The target was an MxaD family protein from a Cellvibrionales bacterium. Its binding site combined a helical stretch, polar at one end and more hydrophobic at the other, with neighbouring loops and strands rich in nonpolar side chains.

Target sequence: MVELTVIRNISASIDTVWAVLDDYGNLSWIPGADNVEVIGEGVGMTRRLHMPGLDSPIDETLTAKDIAAKTFSYTIPKNAVIPFDDYNATVSVTGDGGSATVNWYCSFDQGDVPEADAKSMIEGSYTMMLDALADKLEA

Starting nanobody sequence: EVQLVESGGGLVQAGESLRLSCAASGSISSGNMMGWYRQPPGKQREGVAAISGSGSTTYAESVKGRFAISKANAKNTVYLQMNSLRPEDTAVYYCKVSGFIFQYWGQGTQVTVSS

The two are predicted to dock like this:
């Protein structure tokens, strides 16, 4: 079992950042995530990602949300695209009135992928997505 | 945004060699897998070779011992050395970079091997 965390400070209020992330089925802030199906609502809902270059979609299922704590958790069920199993992630937003800190944690089984490669792959993706979020909200 | 640009394709005689290059613009994680696919005329795109972030390589059976994949991390570039080319290797060759949920493809470069 491998764990990692990416932390990003964003020059926007906690409420501004949380409002984007809380809208679980809306990934318009992520470059290339233009085709997302939303299945269900509330805890248990799935955002189905049809990313460019993929032969099949990636499902991300919401498993927990705490609006007061500004945190949510999700899984990626086993699929033909991602070589990792038992992926569980938790996103949280903290900070003060003018600045927010996003904490993006995950745990997973790396399968046949060397641990360093798996960490770098996921950290790179989280960093790219959080940079895009910051660009959107700090402009 | 990551863009991939292939080069090195062309027309060659059977038995000759070519070296394909693929340069990525933009940020690529060191852990991303890089690889080559090809689409022969009238056929579906098929995997040719891949190299992991740590440098582990895999090859399609049809190219083992003839093709070699390598990379230059400092240049965000992956290479395919193609030796002992056969007419059956004629295809459009595509570069691919595979991240976690992000996948990037090049536009392709034509390789034509005449008898």
């Amino acid at each position: 079992m491998v764990e990692l965390t990416v932390i990003r400070n964003i020059s926007a209020s906690i409420d501004t950042v949380w409002a984007v992330l809380d809208d679980y089925g809306n990934l318009s802030w992520i470059p290339g995530a233009d085709n997302v199906e939303v299945i269900g609502e509330g805890v248990g809902m799935t955002r189905r990602l049809h990313m460019p270059g993929l032969d099949s979609p990636i499902d991300e299922t919401l498993t927990a949300k705490d609006i007061a704590a500004k945190t949510f958790s999700y899984t990626i069920p086993k699929n033909a695209v991602i070589p990792f199993d038992d992926y569980n992630a938790t996103v949280s937003v903290t900070g003060d009135g003018g600045s927010a800190t996003v904490n993006w944690y995950c745990s997973f089984d790396q399968g046949d992928v060397p641990e360093a490669d798996a960490k770098s792959m996921i950290e790179g993706s989280y960093t790219m997505m959080l940079d895009a979020l910051a660009d959107k909200l700090e402009a | 945004e990551v863009q991939l640009v292939e080069s090195g394709g062309g027309l060659v005689q059977a038995g000759e060699s070519l070296r394909l290059s693929c340069a990525a613009s933009g940020s690529i994680s060191s852990g991303n897998m890089m690889g080559w696919y090809r689409q022969p005329p009238g056929k579906q795109r098929e995997g040719v070779a891949a190299i992991s972030g740590s440098g582990s390589t895999t090859y399609a059976e049809s190219v083992k011992g003839r093709f070699a994949i390598s990379k230059a991390n400092a240049k965000n570039t992956v290479y395919l050395q193609m030796n002992s080319l056969r007419p059956e290797d004629t295809a459009v060759y595509y570069c691919k970079v595979s991240g976690f949920i992000f996948q990037y493809w090049g536009q392709g470069t034509q390789v034509t091997v005449s008898s």

All structures and binding outcomes described here were computed rather than measured. Residues are numbered sequentially along each chain, not by an antibody scheme.

At the outset, binder S29, S30 and G31 in CDR1 hydrogen-bonded to target S120, and binder S54 in CDR2 to target D117. In CDR3, binder F100, I101, F102 and Q103 lay against the largely nonpolar surface. Each trial modified the best design so far, the incumbent.

In the first trial, the S29->M and S30->L changes seemed to hurt predicted binding. Both serines had hydrogen-bonded to target S120, whereas the methionine found no lasting partner and the leucine only grazed target G124. Polar bonds had apparently been surrendered for very little packing, and the starting design remained the incumbent.

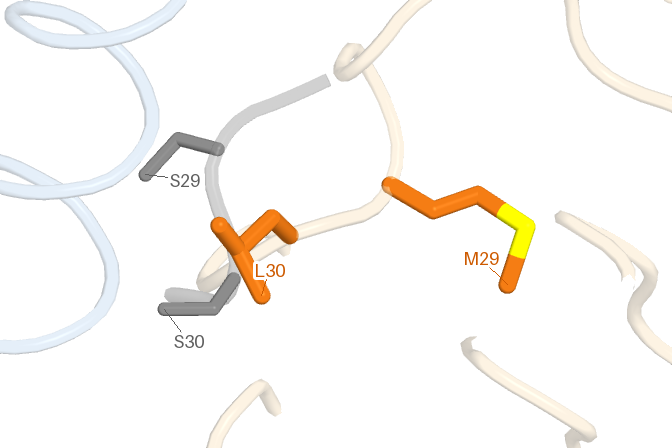
S29->M and S30->L, with the old binder laid onto the new pose, old side chains gray and new ones orange; target residues, blue in close-ups, are too distant to appear here. In every panel, a dashed line is a polar contact in that particular model; a bond that most other predictions lack is treated as absent in the text.

When edited by F100->V and Q103->V, the binder was predicted to bind far less strongly. F100 had nestled among target I82, F84, Y87, M121, I122 and S125, and Q103 against target G53 and L54. The mutant could not be placed reliably. Valine may have been too short to replace the ring, although the two mutations were not separated.

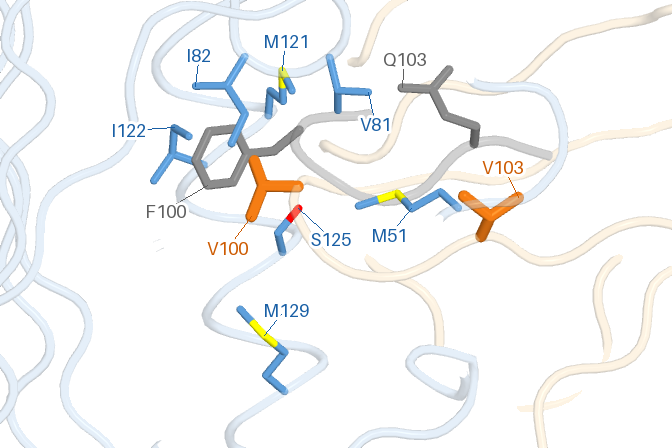
F100->V and Q103->V, with target residues including M51, I82, I122 and S125.

In the presence of S29->K and G31->M, modelled binding appeared diminished. Both positions lost their hydrogen bonds to target S120, as did the side chain of binder S30. The lysine merely brushed target G124, and the methionine made no stable contact. New contacts from binder N32 to target D117 and M121 apparently did not compensate.

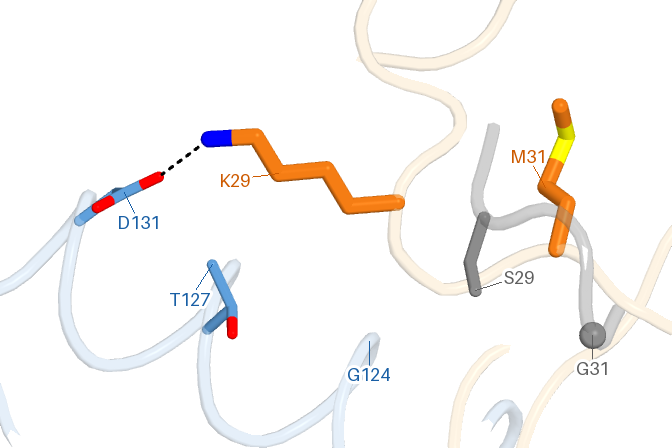
S29->K and G31->M, with the old binder laid onto the new pose, beside target G124, T127 and D131.

F100->S with F102->L probably left the binder holding the target far less tightly, according to the prediction. No dependable pose emerged. The mutations removed both the F100 ring and the F102 ring, which had touched target I30, M51, S125, M128 and M129, so lost hydrophobic burial was a plausible cause.

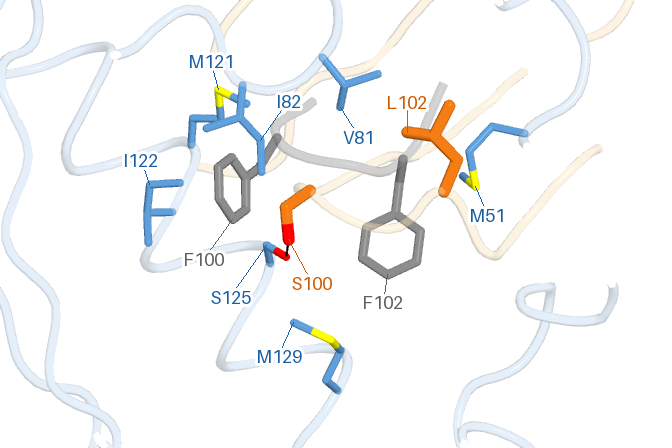
F100->S and F102->L, with target residues including M51, I82, S125 and M129.

S54->T together with F102->R improved predicted binding, and this design became the incumbent. Threonine kept a hydrogen bond to target D117 and, with its extra methyl group, added packing against target A116 and D117. Arginine gave up most of the ring's contacts but still lay against target M51 and donated a hydrogen bond to the backbone of target P31. Either mutation might have supplied the gain, which came despite the loss of three CDR1 hydrogen bonds to target S120.

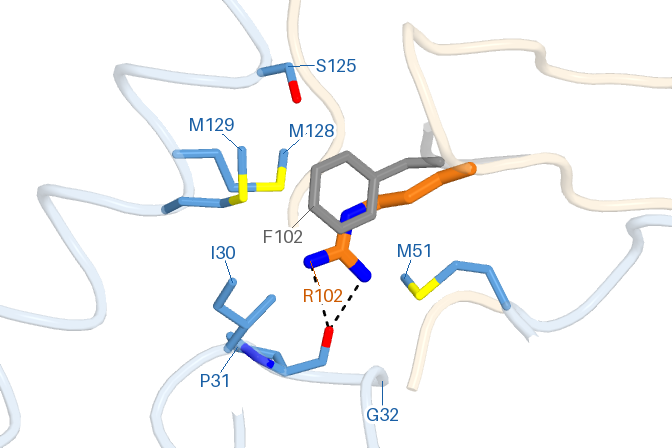
F102->R, with target residues including I30, P31, M51 and M128.

Following binder mutations G53->F and F100->L, the target was expected to be bound far worse than by the incumbent. The glycine had just reached target S120, and F100 had occupied its hydrophobic pocket. With no trustworthy pose for the mutant, crowding at the helix and incomplete filling of the pocket both remained possible explanations.

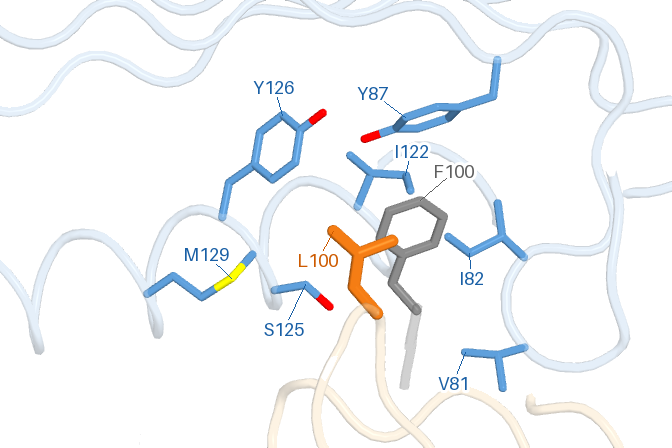
F100->L, with target residues including I82, Y87, I122 and Y126.

The S98->F and F100->Y changes seemed to hurt computed binding severely. The binder adopted a different pose, in which residue 98 exchanged a glancing contact with target M121 for packing against target M51, L54 and V81. The tyrosine hydrogen-bonded to target E60 and Y74 but lacked the former contacts with target F84, Y87 and I122. Satisfying its hydroxyl may have drawn the ring out of a better seat.

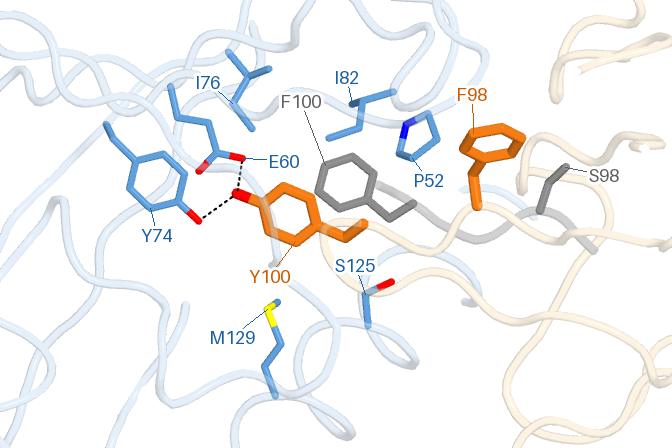
S98->F and F100->Y, with target residues including E60, Y74, I76 and I82.

Edited by F100->W and Q103->T, the binder was predicted to bind much less strongly. Its position on the target became uncertain, so new contacts could not be assigned. Tryptophan was perhaps too large for the space that F100 had filled, though the threonine could also have disturbed the contact with target G53 and L54.

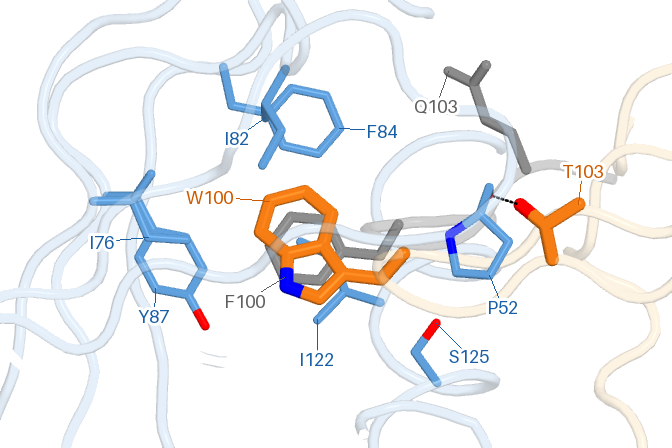
F100->W and Q103->T, with target residues including P52, I82, F84 and Y87.

With S27->P and S29->T present, modelled binding appeared essentially unaffected. Residue 27 still skimmed target M128, and residue 29 still rested on target G124. The unchanged contacts suggested that this edge of the interface tolerated small substitutions, and the incumbent was kept.

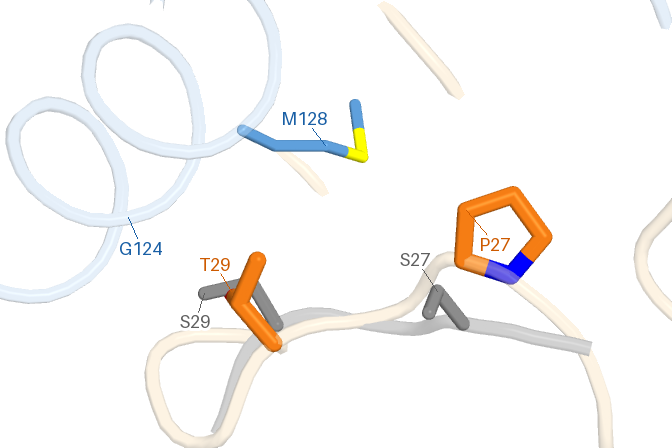
S27->P and S29->T, with target G124 and M128.

I101->M with R102->F probably left the binder far more loosely bound, as modelled. Residue 101 moved from target I58 to target E60 and I76. The restored phenylalanine touched target I30 and M51 but could not reproduce arginine's hydrogen bond to the target P31 backbone. Both the lost bond and the displaced aliphatic contact may have contributed.

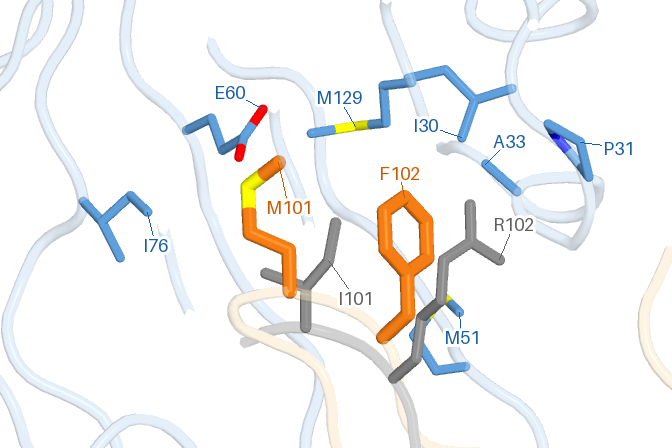
I101->M and R102->F, with target residues including I30, P31, M51, E60 and I76.

I28->V combined with G99->R greatly weakened predicted binding. The original residues had made only marginal contact with target M128 and M121, respectively, and the mutant had no reliable pose, so contacts did not explain the loss. One possibility was that CDR3 needed glycine's small size or flexibility next to F100.

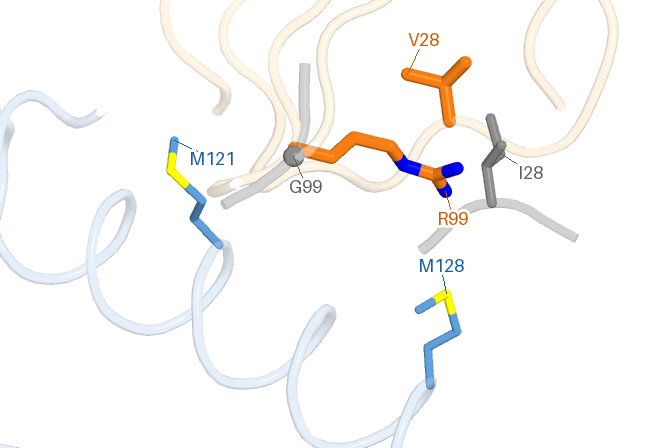
I28->V and G99->R, with target M121 and M128.

Following binder mutations G53->P and Q103->A, the target was expected to be bound better than by the incumbent, and both were carried forward. Where glycine had scarcely met target S120, proline packed against target D117 and S120, and binder T54 gained a backbone hydrogen bond to that aspartate. Alanine kept the contact with target G53 but lost target L54. Proline may have steadied CDR2 against the helix, although its effect was not isolated.

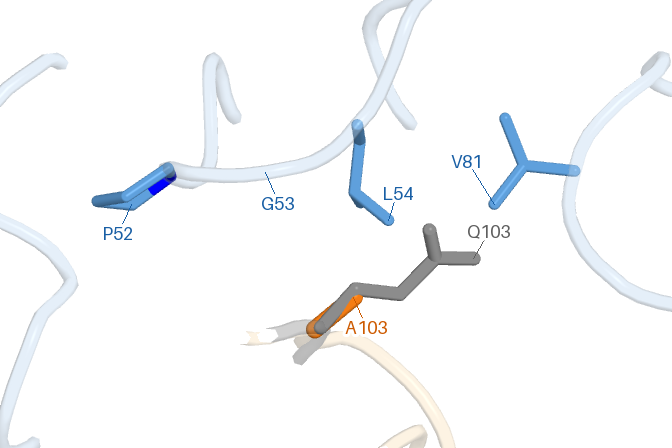
Q103->A, with target P52, G53, L54 and V81.

The P53->K and T54->K changes seemed to hurt predicted binding badly. Binder K53 had no persistent contact, and K54 touched only target A116, so both positions lost their hold on target D117. Positive charge near an aspartate might look attractive, but long, flexible lysines apparently could not replace a close fit and well-placed hydrogen bonds.

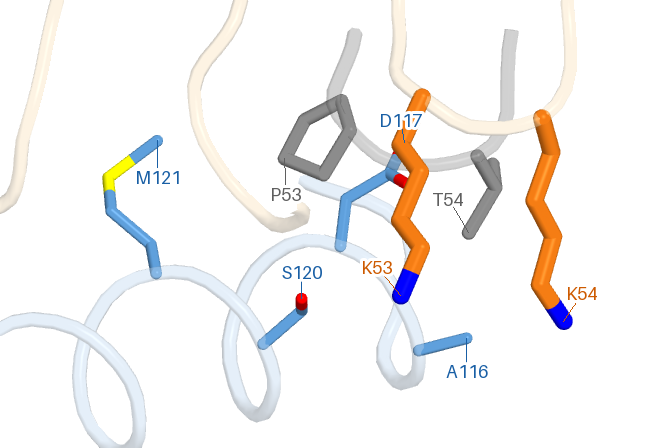
P53->K and T54->K, with target A116, D117, S120 and M121.

When edited by M33->I and S98->T, the binder was predicted to bind more strongly, and it became the incumbent. The methionine had lacked a steady partner, whereas isoleucine packed against target M121, which residue 98 touched only lightly before and after. Binder I101 also gained contact with target M51. The added nonpolar packing was a plausible cause, though neither mutation was tried alone.

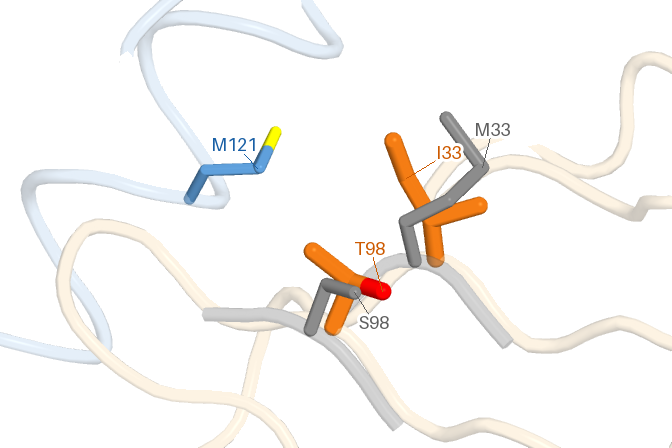
M33->I and S98->T, with target M121.

In the presence of S29->G and F100->Y, computed binding appeared sharply diminished. Residue 29 lost its contact with target M128, and the tyrosine again hydrogen-bonded to target E60 while leaving target F84, Y87 and I122. The pose shifted: binder I101 traded target M51 and I58 for L49, and binder R102 lost its bond to target P31. The recurrence suggested that the hydroxyl redirected CDR3.

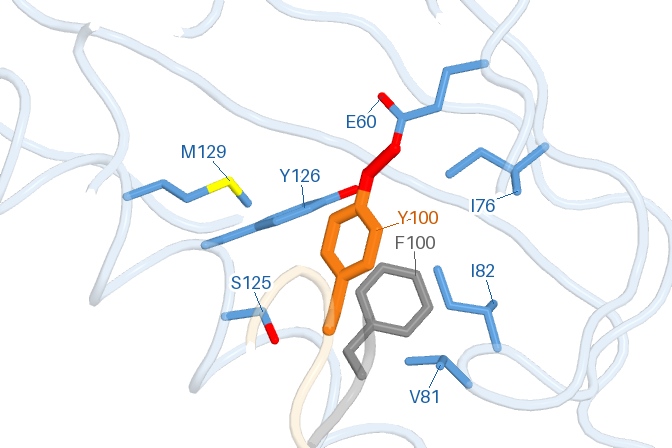
F100->Y, with target residues including E60, I76, I82 and S125.

The best design overall carried M33->I, G53->P, S54->T, S98->T, F102->R and Q103->A. Its interface was modelled with confidence, and it was predicted to bind far better than the starting nanobody.

Final sequence: EVQLVESGGGLVQAGESLRLSCAASGSISSGNIMGWYRQPPGKQREGVAAISPTGSTTYAESVKGRFAISKANAKNTVYLQMNSLRPEDTAVYYCKVTGFIRAYWGQGTQVTVSS

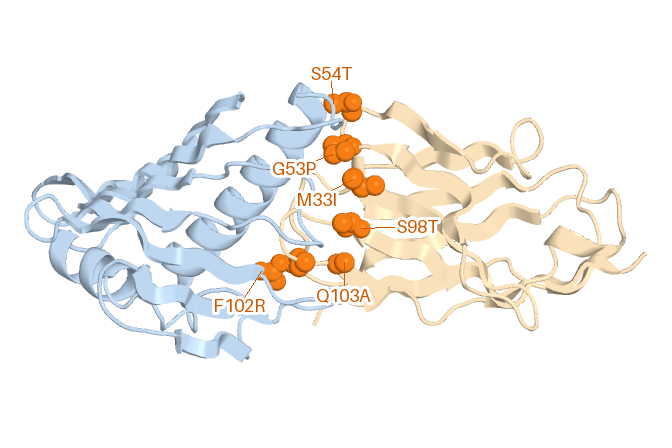
The final complex, with the target pale blue, the binder pale orange and side chains that differ from the start as orange spheres.

The predictions favored a binder with phenylalanine at position 100, seated among target I82, F84, Y87, I122 and S125. Beside it, they favored isoleucine at 101 against target M51, I58 and M129, and arginine at 102 reaching the target P31 backbone. Alanine sufficed at 103, where its backbone bonded to that of target P52. Along the helix, the preferred binder residues were compact: S52, P53 and T54 around target D117, I33 on target M121, and serine or threonine at 29.

The changes to avoid, each seen only alongside another mutation, were smaller, larger or more polar replacements for binder F100, lysines at 53 and 54, arginine at 99, methionine at 101, and long side chains at 29 to 31.